# Designing a minibinder against GemA

The target is GemA, a regulatory protein from bacteria; the sequence used here may cover only one domain of it. The binding site lies mainly along a helix near its N terminus, which presents charged side chains around a nonpolar patch. The binder is a helical miniprotein of 69 residues. All structures and binding outcomes described here are computed predictions, with no measurement behind them.

Target sequence: MTTNDSPEQRRRDLAMIHLAKKELNLDDDMYRDILQQCCQAESAAELDAPNRRKLLAFFRGRGWGRRDHTQKRPKNINLPDRSRLLRKIGALLAEARRPWSYADTLAKRMYKVDSLTFCKPEHLNGIIAALVKDAQRHGRRTA

Starting binder: SLSEEQKEVFKDLVSITAEMRLMGYEITGKDVYEMLKDIGEDLSHDERMEVYEAVIKKLGLKPYDDLNQ

Co-folded model of the target and the binder:
């Protein structure tokens, strides 16, 4: 059973979409790509209720939405910080003098996703592990 | 002095922002300003800014520093 779409529910959904963009550290280009790919839209304001829920589910699959008050005690490791994971990938690539496209290729080969933008946190962790193993084989810094 | 539509948006934003803070999110004036771009799409820019100011004042949020442009 779906809830009725009301102005109040729409405003709540749009606020949650804003939080997801912020928490996932999406720049405007990445956000627009996600809107277009997920919902064929140029802004969140255009979305009907089903598409707003679809977009929120997409964001939750990418690591957003871990904090809610139904949990007894929040754990400081409950949600991977996507920004932190991407910064680690960037540092490993820079040390190896490789472009970001190298990591996109790993994402495609290892997890069948189109780019890092679409990786789940466990995918990003797997890419980090692969880059660390490569660095260790070649004597590069990994810390 | 807010219109009926502005009052509805104001009430919803106050309620939503309070709920988000209970969920553990840090919400500032920047968040309110950005949310209003979509939530208040049917309002003029000046109308959105009136709602923004009212929300900031009501909840004591940090103002968005870059609004003087």

In the starting model, binder helix 1 meets target R11, R12, A15 and L19. The following loop reaches target L19, K22 and E23, while helix 2 lies against R11, L14, A15, H18, K22 and A45. Each trial mutates the incumbent, meaning the best design so far, and is judged against it.

## Trial 1: G24A

The G24A variant is predicted to be a much weaker binder than the incumbent. Binder G24 sits in the loop after helix 1 and only grazes target R67. With alanine there, the binder cannot be placed reliably on the target. Glycine allows backbone angles that other residues resist, so it may be needed to shape this loop.

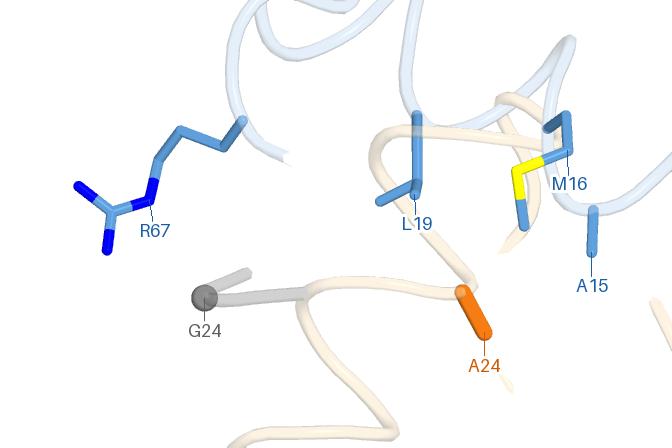
G24A, with the variant laid onto the earlier pose near target L19 and R67; close-ups show the old side chain gray, the new one orange and target residues blue. Here and below, any dashes link polar atoms that lie close in one sampled model; a bond that most other predictions lack is treated as absent in the text.

## Trial 2: E19Y+Y25M+E34T

For E19Y+Y25M+E34T, predicted affinity is far lower than the incumbent's. Binder E19 in helix 1 forms a salt bridge with target R12, loop residue Y25 rests against target L19 and E23, and E34 in helix 2 lies against target H18. The variant has no dependable pose. It gives up acidic groups and the loop's aromatic ring together, so the loss cannot be assigned to any one mutation.

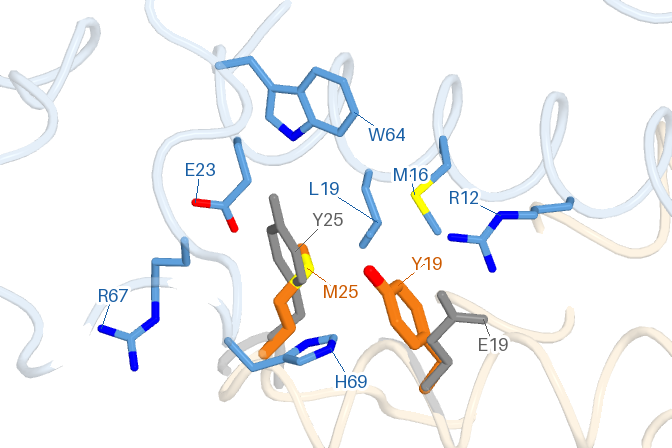
Y25M and E19Y, with the variant laid onto the earlier pose near target R12, L19 and E23.

## Trial 3: K7L

With K7L, the binder is expected to hold the target about as well as the incumbent does. Position 7 in helix 1 makes no lasting target contact as either lysine or leucine, which probably explains the tolerance. Binder Y25 picks up a contact with target H69, without evident benefit.

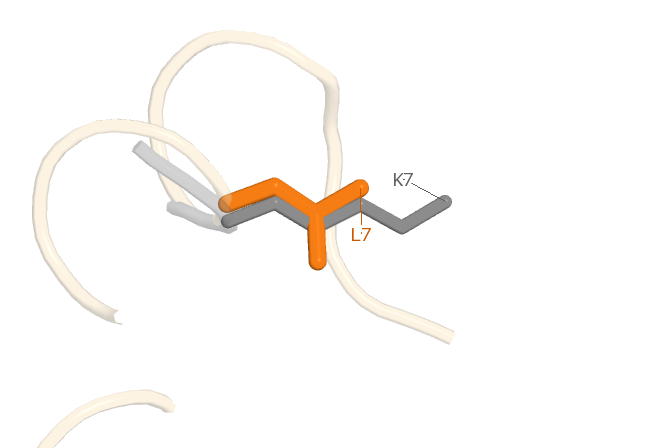
K7L, with no target residue close enough to be drawn.

## Trial 4: M20A+E26N+I39V

Predicted binding by M20A+E26N+I39V trails the incumbent's by a wide margin. In helix 1, binder M20 covers target A15 and L19, whereas alanine hardly reaches L19. In helix 2, V39 keeps the contacts of I39 with target R11 and A15 but loses L14. Loop residue N26 retains the backbone hydrogen bond to target K22.

The pose shifts. Binder M35 gains target L19, but binder D12, D31 and E41 lose their packing against target R11, H18 and A45, respectively. Shrinking the nonpolar side chains plausibly leaves the interface underfilled, though no mutation is isolated.

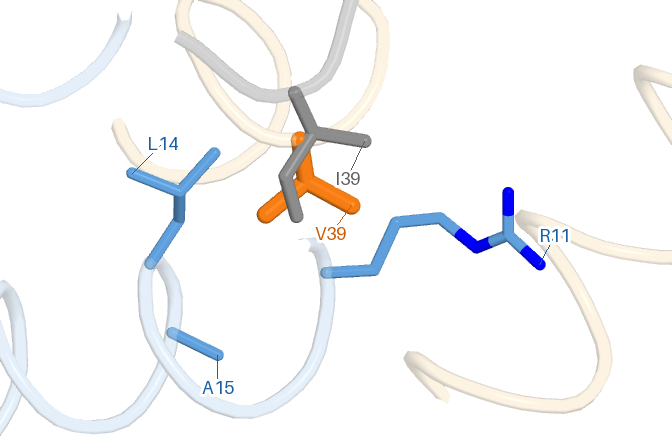
I39V beside target R11, L14 and A15.

## Trial 5: E8G

The E8G variant is predicted to be much the same as the incumbent in binding. Binder E8 in helix 1 only brushes target R11. With glycine, the pose shifts and the backbone at position 8 hydrogen bonds to R11, while binder Y25 gains packing and a hydrogen bond with target H69. Glycine's cost to helix stability may offset these gains. The starting design remains the incumbent.

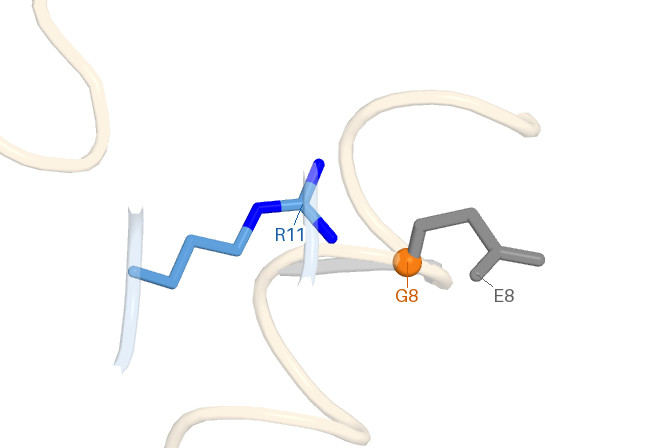
E8G beside target R11, with the old binder laid onto the new pose.

## Trial 6: M20L

For M20L, predicted affinity is higher than the incumbent's. Methionine at binder position 20 touches target A15 and L19; leucine touches M16 and L19 instead, and binder M35 now reaches L19 as well. Leucine is branched, less flexible and well suited to a helix, so it probably fits this nonpolar patch more snugly. M20L is carried forward in the new incumbent.

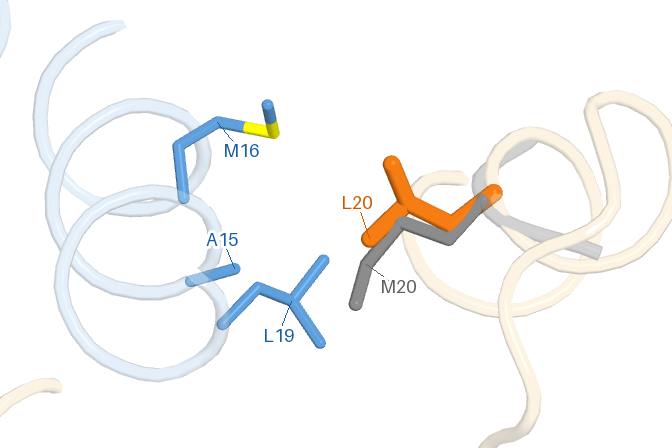
M20L beside target A15, M16 and L19, with the old binder laid onto the new pose.

## Trial 7: M35Q+D38V+E41D

With M35Q+D38V+E41D, the binder is expected to hold the target far more loosely than the incumbent does. In helix 2, binder M35 lies across target A15, H18 and L19, and D38 meets target L14 and A45. Binder E41, in the next loop, also touches A45. No trustworthy pose emerges for the variant. A polar amide against the nonpolar patch could be costly, as could a helix-disfavoring valine in place of an acid, but their effects are not separated.

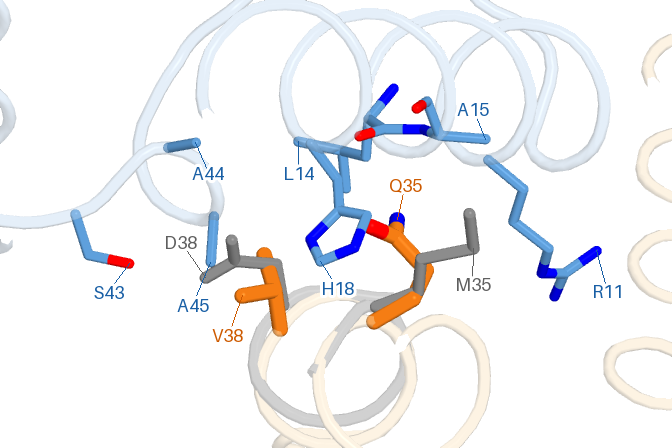
D38V and M35Q near target L14, A15, H18 and A45.

## Trial 8: E19D+M23Q+K62E

Predicted binding by E19D+M23Q+K62E surpasses the incumbent's. The shorter D19 keeps the salt bridge to target R12. At the end of helix 1, Q23 just reaches target H69, where M23 has no stable contact. Loop position 62 stays clear of the target either way.

Binder Y25 regains contact with target E23, and a like-charge approach between binder D12 and target E8 disappears. That relief may help, as may a more negative binder facing a basic site, but no mutation can take the credit alone. All three join M20L in the new incumbent.

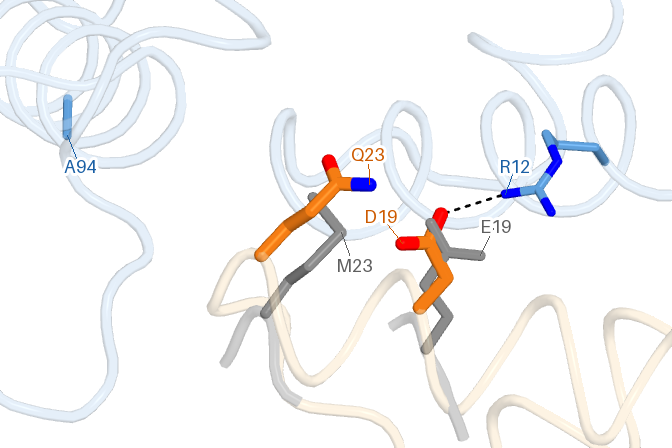
E19D and M23Q, shown with target R12 and A94.

## Trial 9: S15M+E26N+G40A

The S15M+E26N+G40A variant is predicted to be a weaker binder than the incumbent. Binder S15 in helix 1 lightly touches target R12, while methionine leans against target E8. N26 keeps the backbone hydrogen bond to target K22, and position 40 in helix 2 has no persistent contact before or after. Binder D38 and I39 even gain backbone hydrogen bonds to target R10, so the contacts do not explain the decline.

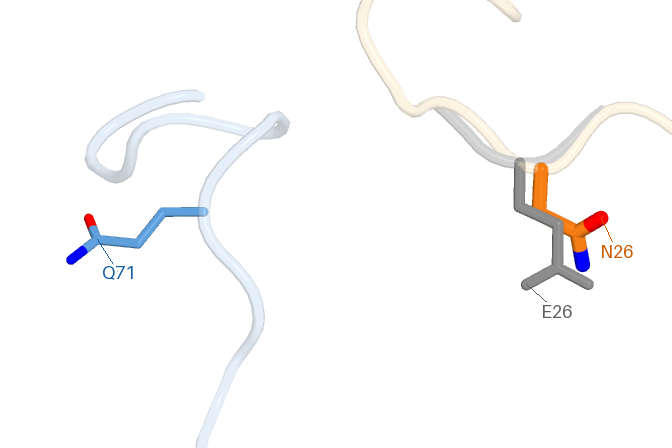
E26N near target Q71.

## Trial 10: S15M

For S15M alone, predicted affinity is lower than the incumbent's. A faint contact with target R12 gives way to a faint one with target E8. Binder E41 gains a salt bridge to target R10, but binder Y25 loses target E23. A long nonpolar side chain seems poorly suited to this charged edge of the site, and it could account for the previous result too.

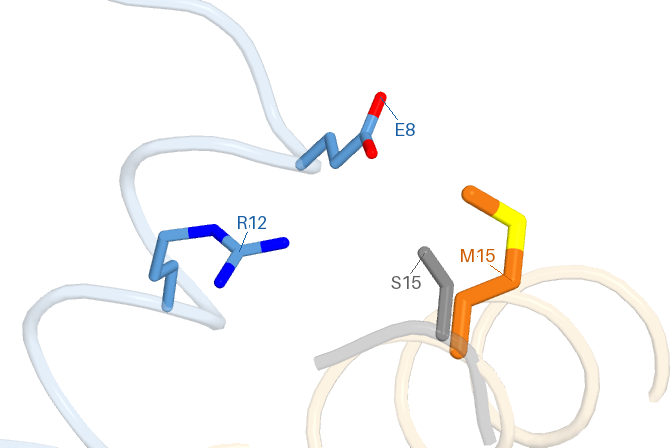
S15M near target E8 and R12.

## Trial 11: L22D

With L22D, the binder is expected to hold the target much as the incumbent does. Neither leucine nor aspartate at this helix 1 position stays in contact with the target, which probably explains why so large a chemical change matters so little. The added negative charge brings no evident gain.

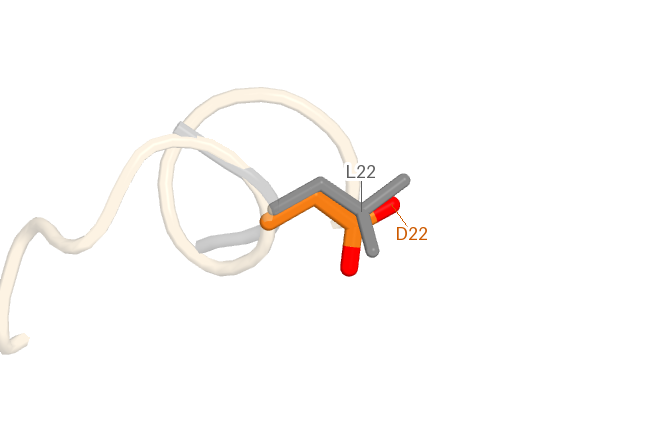
L22D, with no target residue close enough to be drawn.

## Trial 12: I27V

Predicted binding by I27V resembles the incumbent's. Binder I27, in the loop before helix 2, skims target L19, and valine settles against it more fully. Binder Y25 adds a contact with target M16, and binder E26 a salt bridge to target K22. These extra contacts bring no clear advantage, and the mutation is not kept.

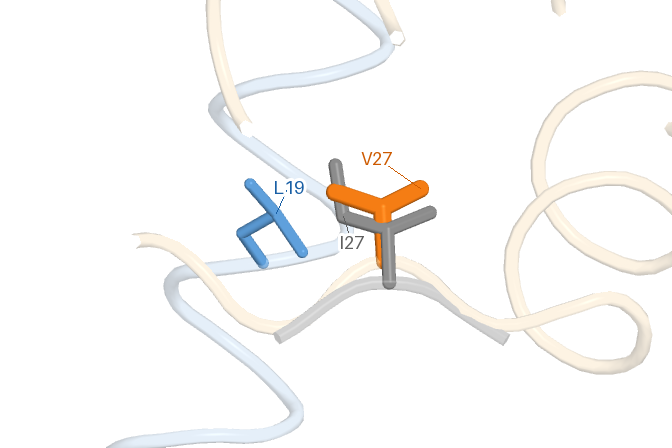
I27V beside target L19.

## Trial 13: Y25L

The Y25L variant is predicted to be a far weaker binder than the incumbent. Binder Y25 rests against target L19 and E23, whereas leucine scarcely reaches either. Binder I27 makes closer contact with L19 but does not compensate. The reach and broad face of the tyrosine ring appear to matter more than hydrophobicity alone, which also fits the result for the variant containing Y25M.

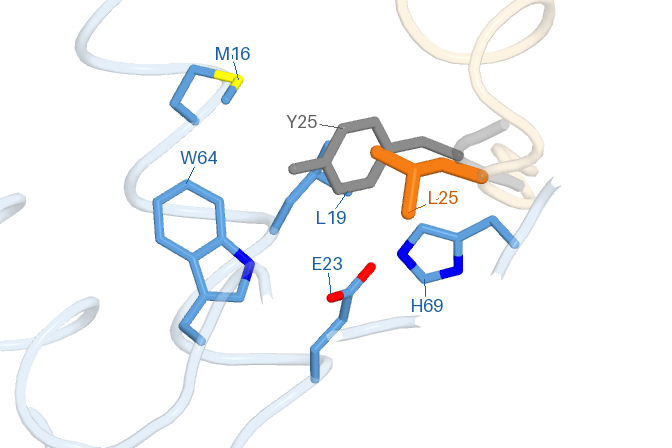
Y25L among target M16, L19, E23, W64 and H69.

## Trial 14: S15M+K57E+D66N

For S15M+K57E+D66N, predicted affinity is below the incumbent's. Binder M15 loses serine's light touch on target R12 and finds no stable partner. Position 57 in helix 3 and position 66 in the tail make no lasting target contact before or after. S15M is the likely cause, since it lowers predicted binding by itself.

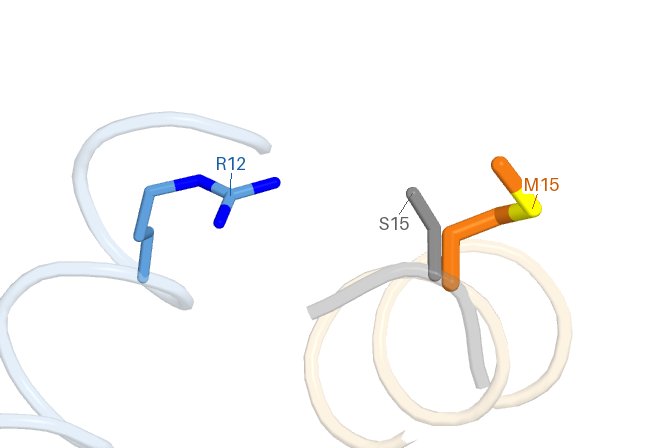
S15M near target R12.

## Trial 15: S15M+E26N+E53Y

With S15M+E26N+E53Y, the binder is expected to hold the target more loosely than the incumbent does. Binder M15 again has no lasting contact. N26 preserves the hydrogen bond to target K22, as expected for a bond made through the backbone, and position 53 in helix 3 stays off the interface. The outcome matches S15M alone and says little about the other mutations.

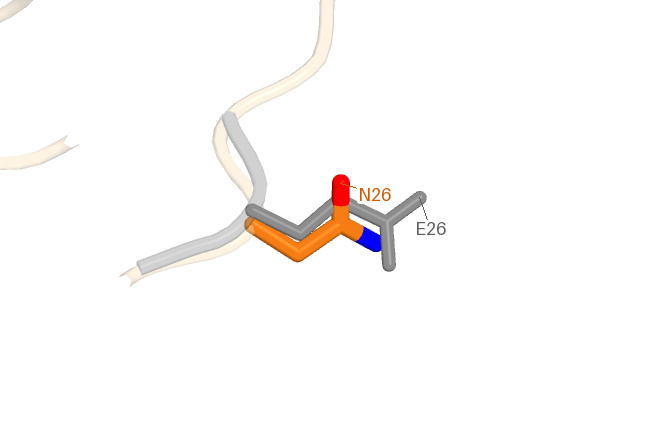
E26N, with the old binder laid onto the new pose and no target residue close enough to be drawn.

## Trial 16: L22D+I27V+I56V

Predicted binding by L22D+I27V+I56V is on a par with the incumbent's. Binder V27 again sits more closely against target L19, and binder Y25 gains target W64. Position 22 and position 56 in helix 3 remain without stable target contacts. Mutations that are neutral separately stay neutral together, here with I56V added, and the incumbent stands.

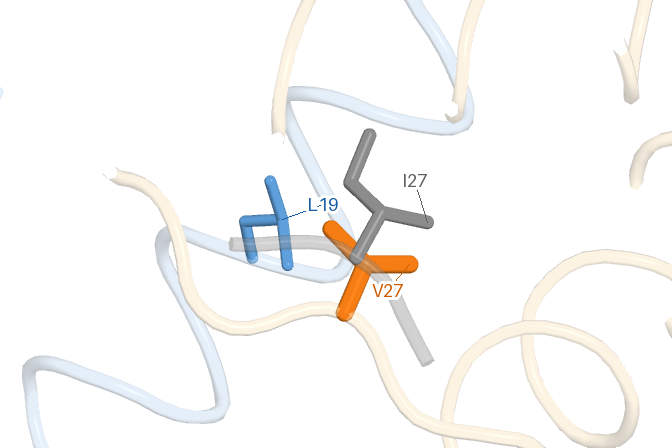
I27V beside target L19.

## Trial 17: D38R

The D38R variant is predicted to be a much weaker binder than the incumbent. Binder D38 fits against target L14 and A45, but arginine only grazes L14 and the pose shifts. Binder I27 gains contact with target L19, while Y25 loses target E23, E26 loses its hydrogen bond to target K22, and D31 no longer packs against target H18. A long, positive side chain probably suits neither the available space nor the basic surroundings.

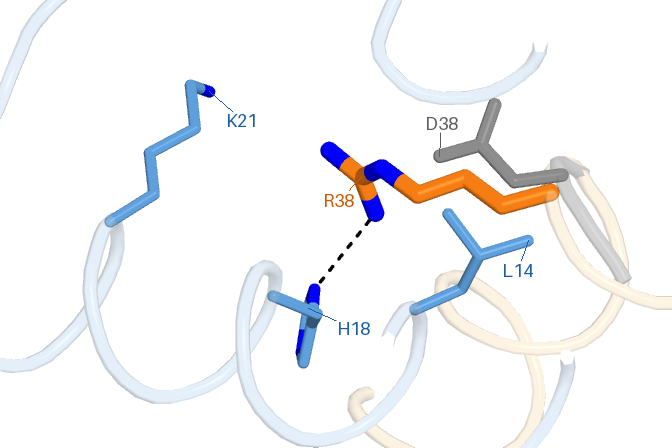
D38R near target L14, H18 and K21, with the old binder laid onto the new pose.

## Trial 18: G24L+E26D+I39V

For G24L+E26D+I39V, predicted affinity is far below the incumbent's. In the incumbent, binder G24 has no persistent target contact, E26 hydrogen bonds through its backbone to target K22, and I39 lies against target R11 and L14. The variant cannot be positioned with confidence. Losing the loop glycine could be enough, given G24A, although I39V also appears in another strongly disfavored variant and may contribute.

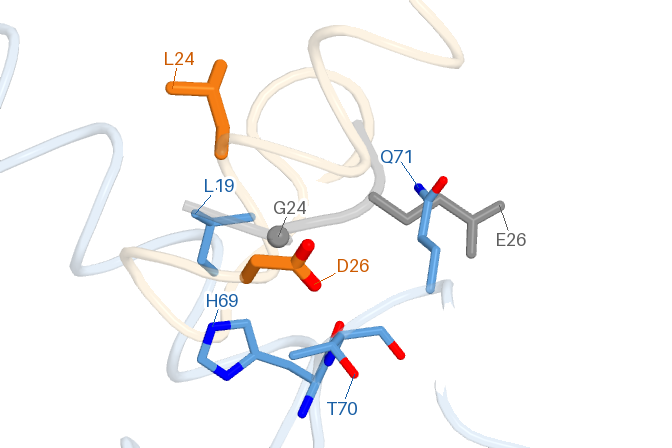
E26D and G24L, with the variant laid onto the earlier pose near target L19, H69 and Q71.

## The final design

The best design is the one from trial 8, carrying E19D+M20L+M23Q+K62E. It is predicted to bind far better than the starting design, and its interface is modelled with confidence.

Final binder: SLSEEQKEVFKDLVSITADLRLQGYEITGKDVYEMLKDIGEDLSHDERMEVYEAVIKKLGLEPYDDLNQ

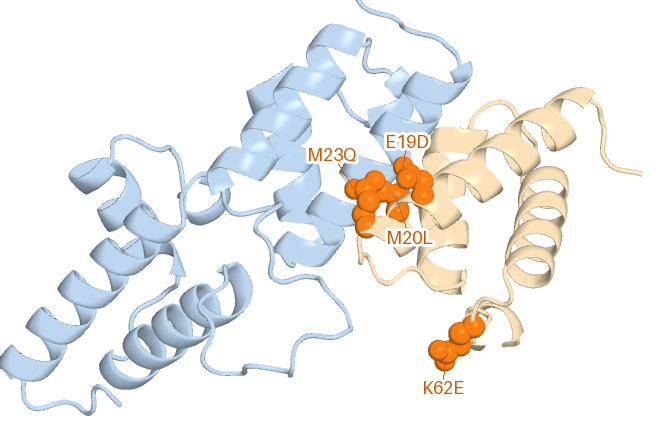
The final complex, with the target pale blue, the binder pale orange and side chains that differ from the start as orange spheres.

## What GemA wants from a binder

The predictions favor nonpolar side chains over the middle of the target helix. Binder L20 covers target M16 and L19, M35 spans A15, H18 and L19, and I16 and I39 lie against R11, R12 and L14 between them. Leucine's advantage over methionine at position 20 is the only gain traced to a single mutation.

Around that core, the favored design pairs acids with the target's basic residues: binder D12 with R11, D19 with R12, and D31 with K22 and H18. Binder E34 lies against target H18, D38 against L14 and A45, and E41 against A45. In the loop, the predictions favor glycine at 24 and tyrosine at 25, with the backbone of residue 26 bonded to target K22.

The clearest things to avoid, each predicted to weaken binding alone, are alanine at binder position 24, leucine at 25, arginine at 38 and methionine at 15. Smaller or more polar residues at 20, 35 and 39 are suspect, but appear only in combinations. Positions 7, 8, 22, 27 and 56 tolerate the substitutions tried, and extra contacts alone do not ensure better predicted binding.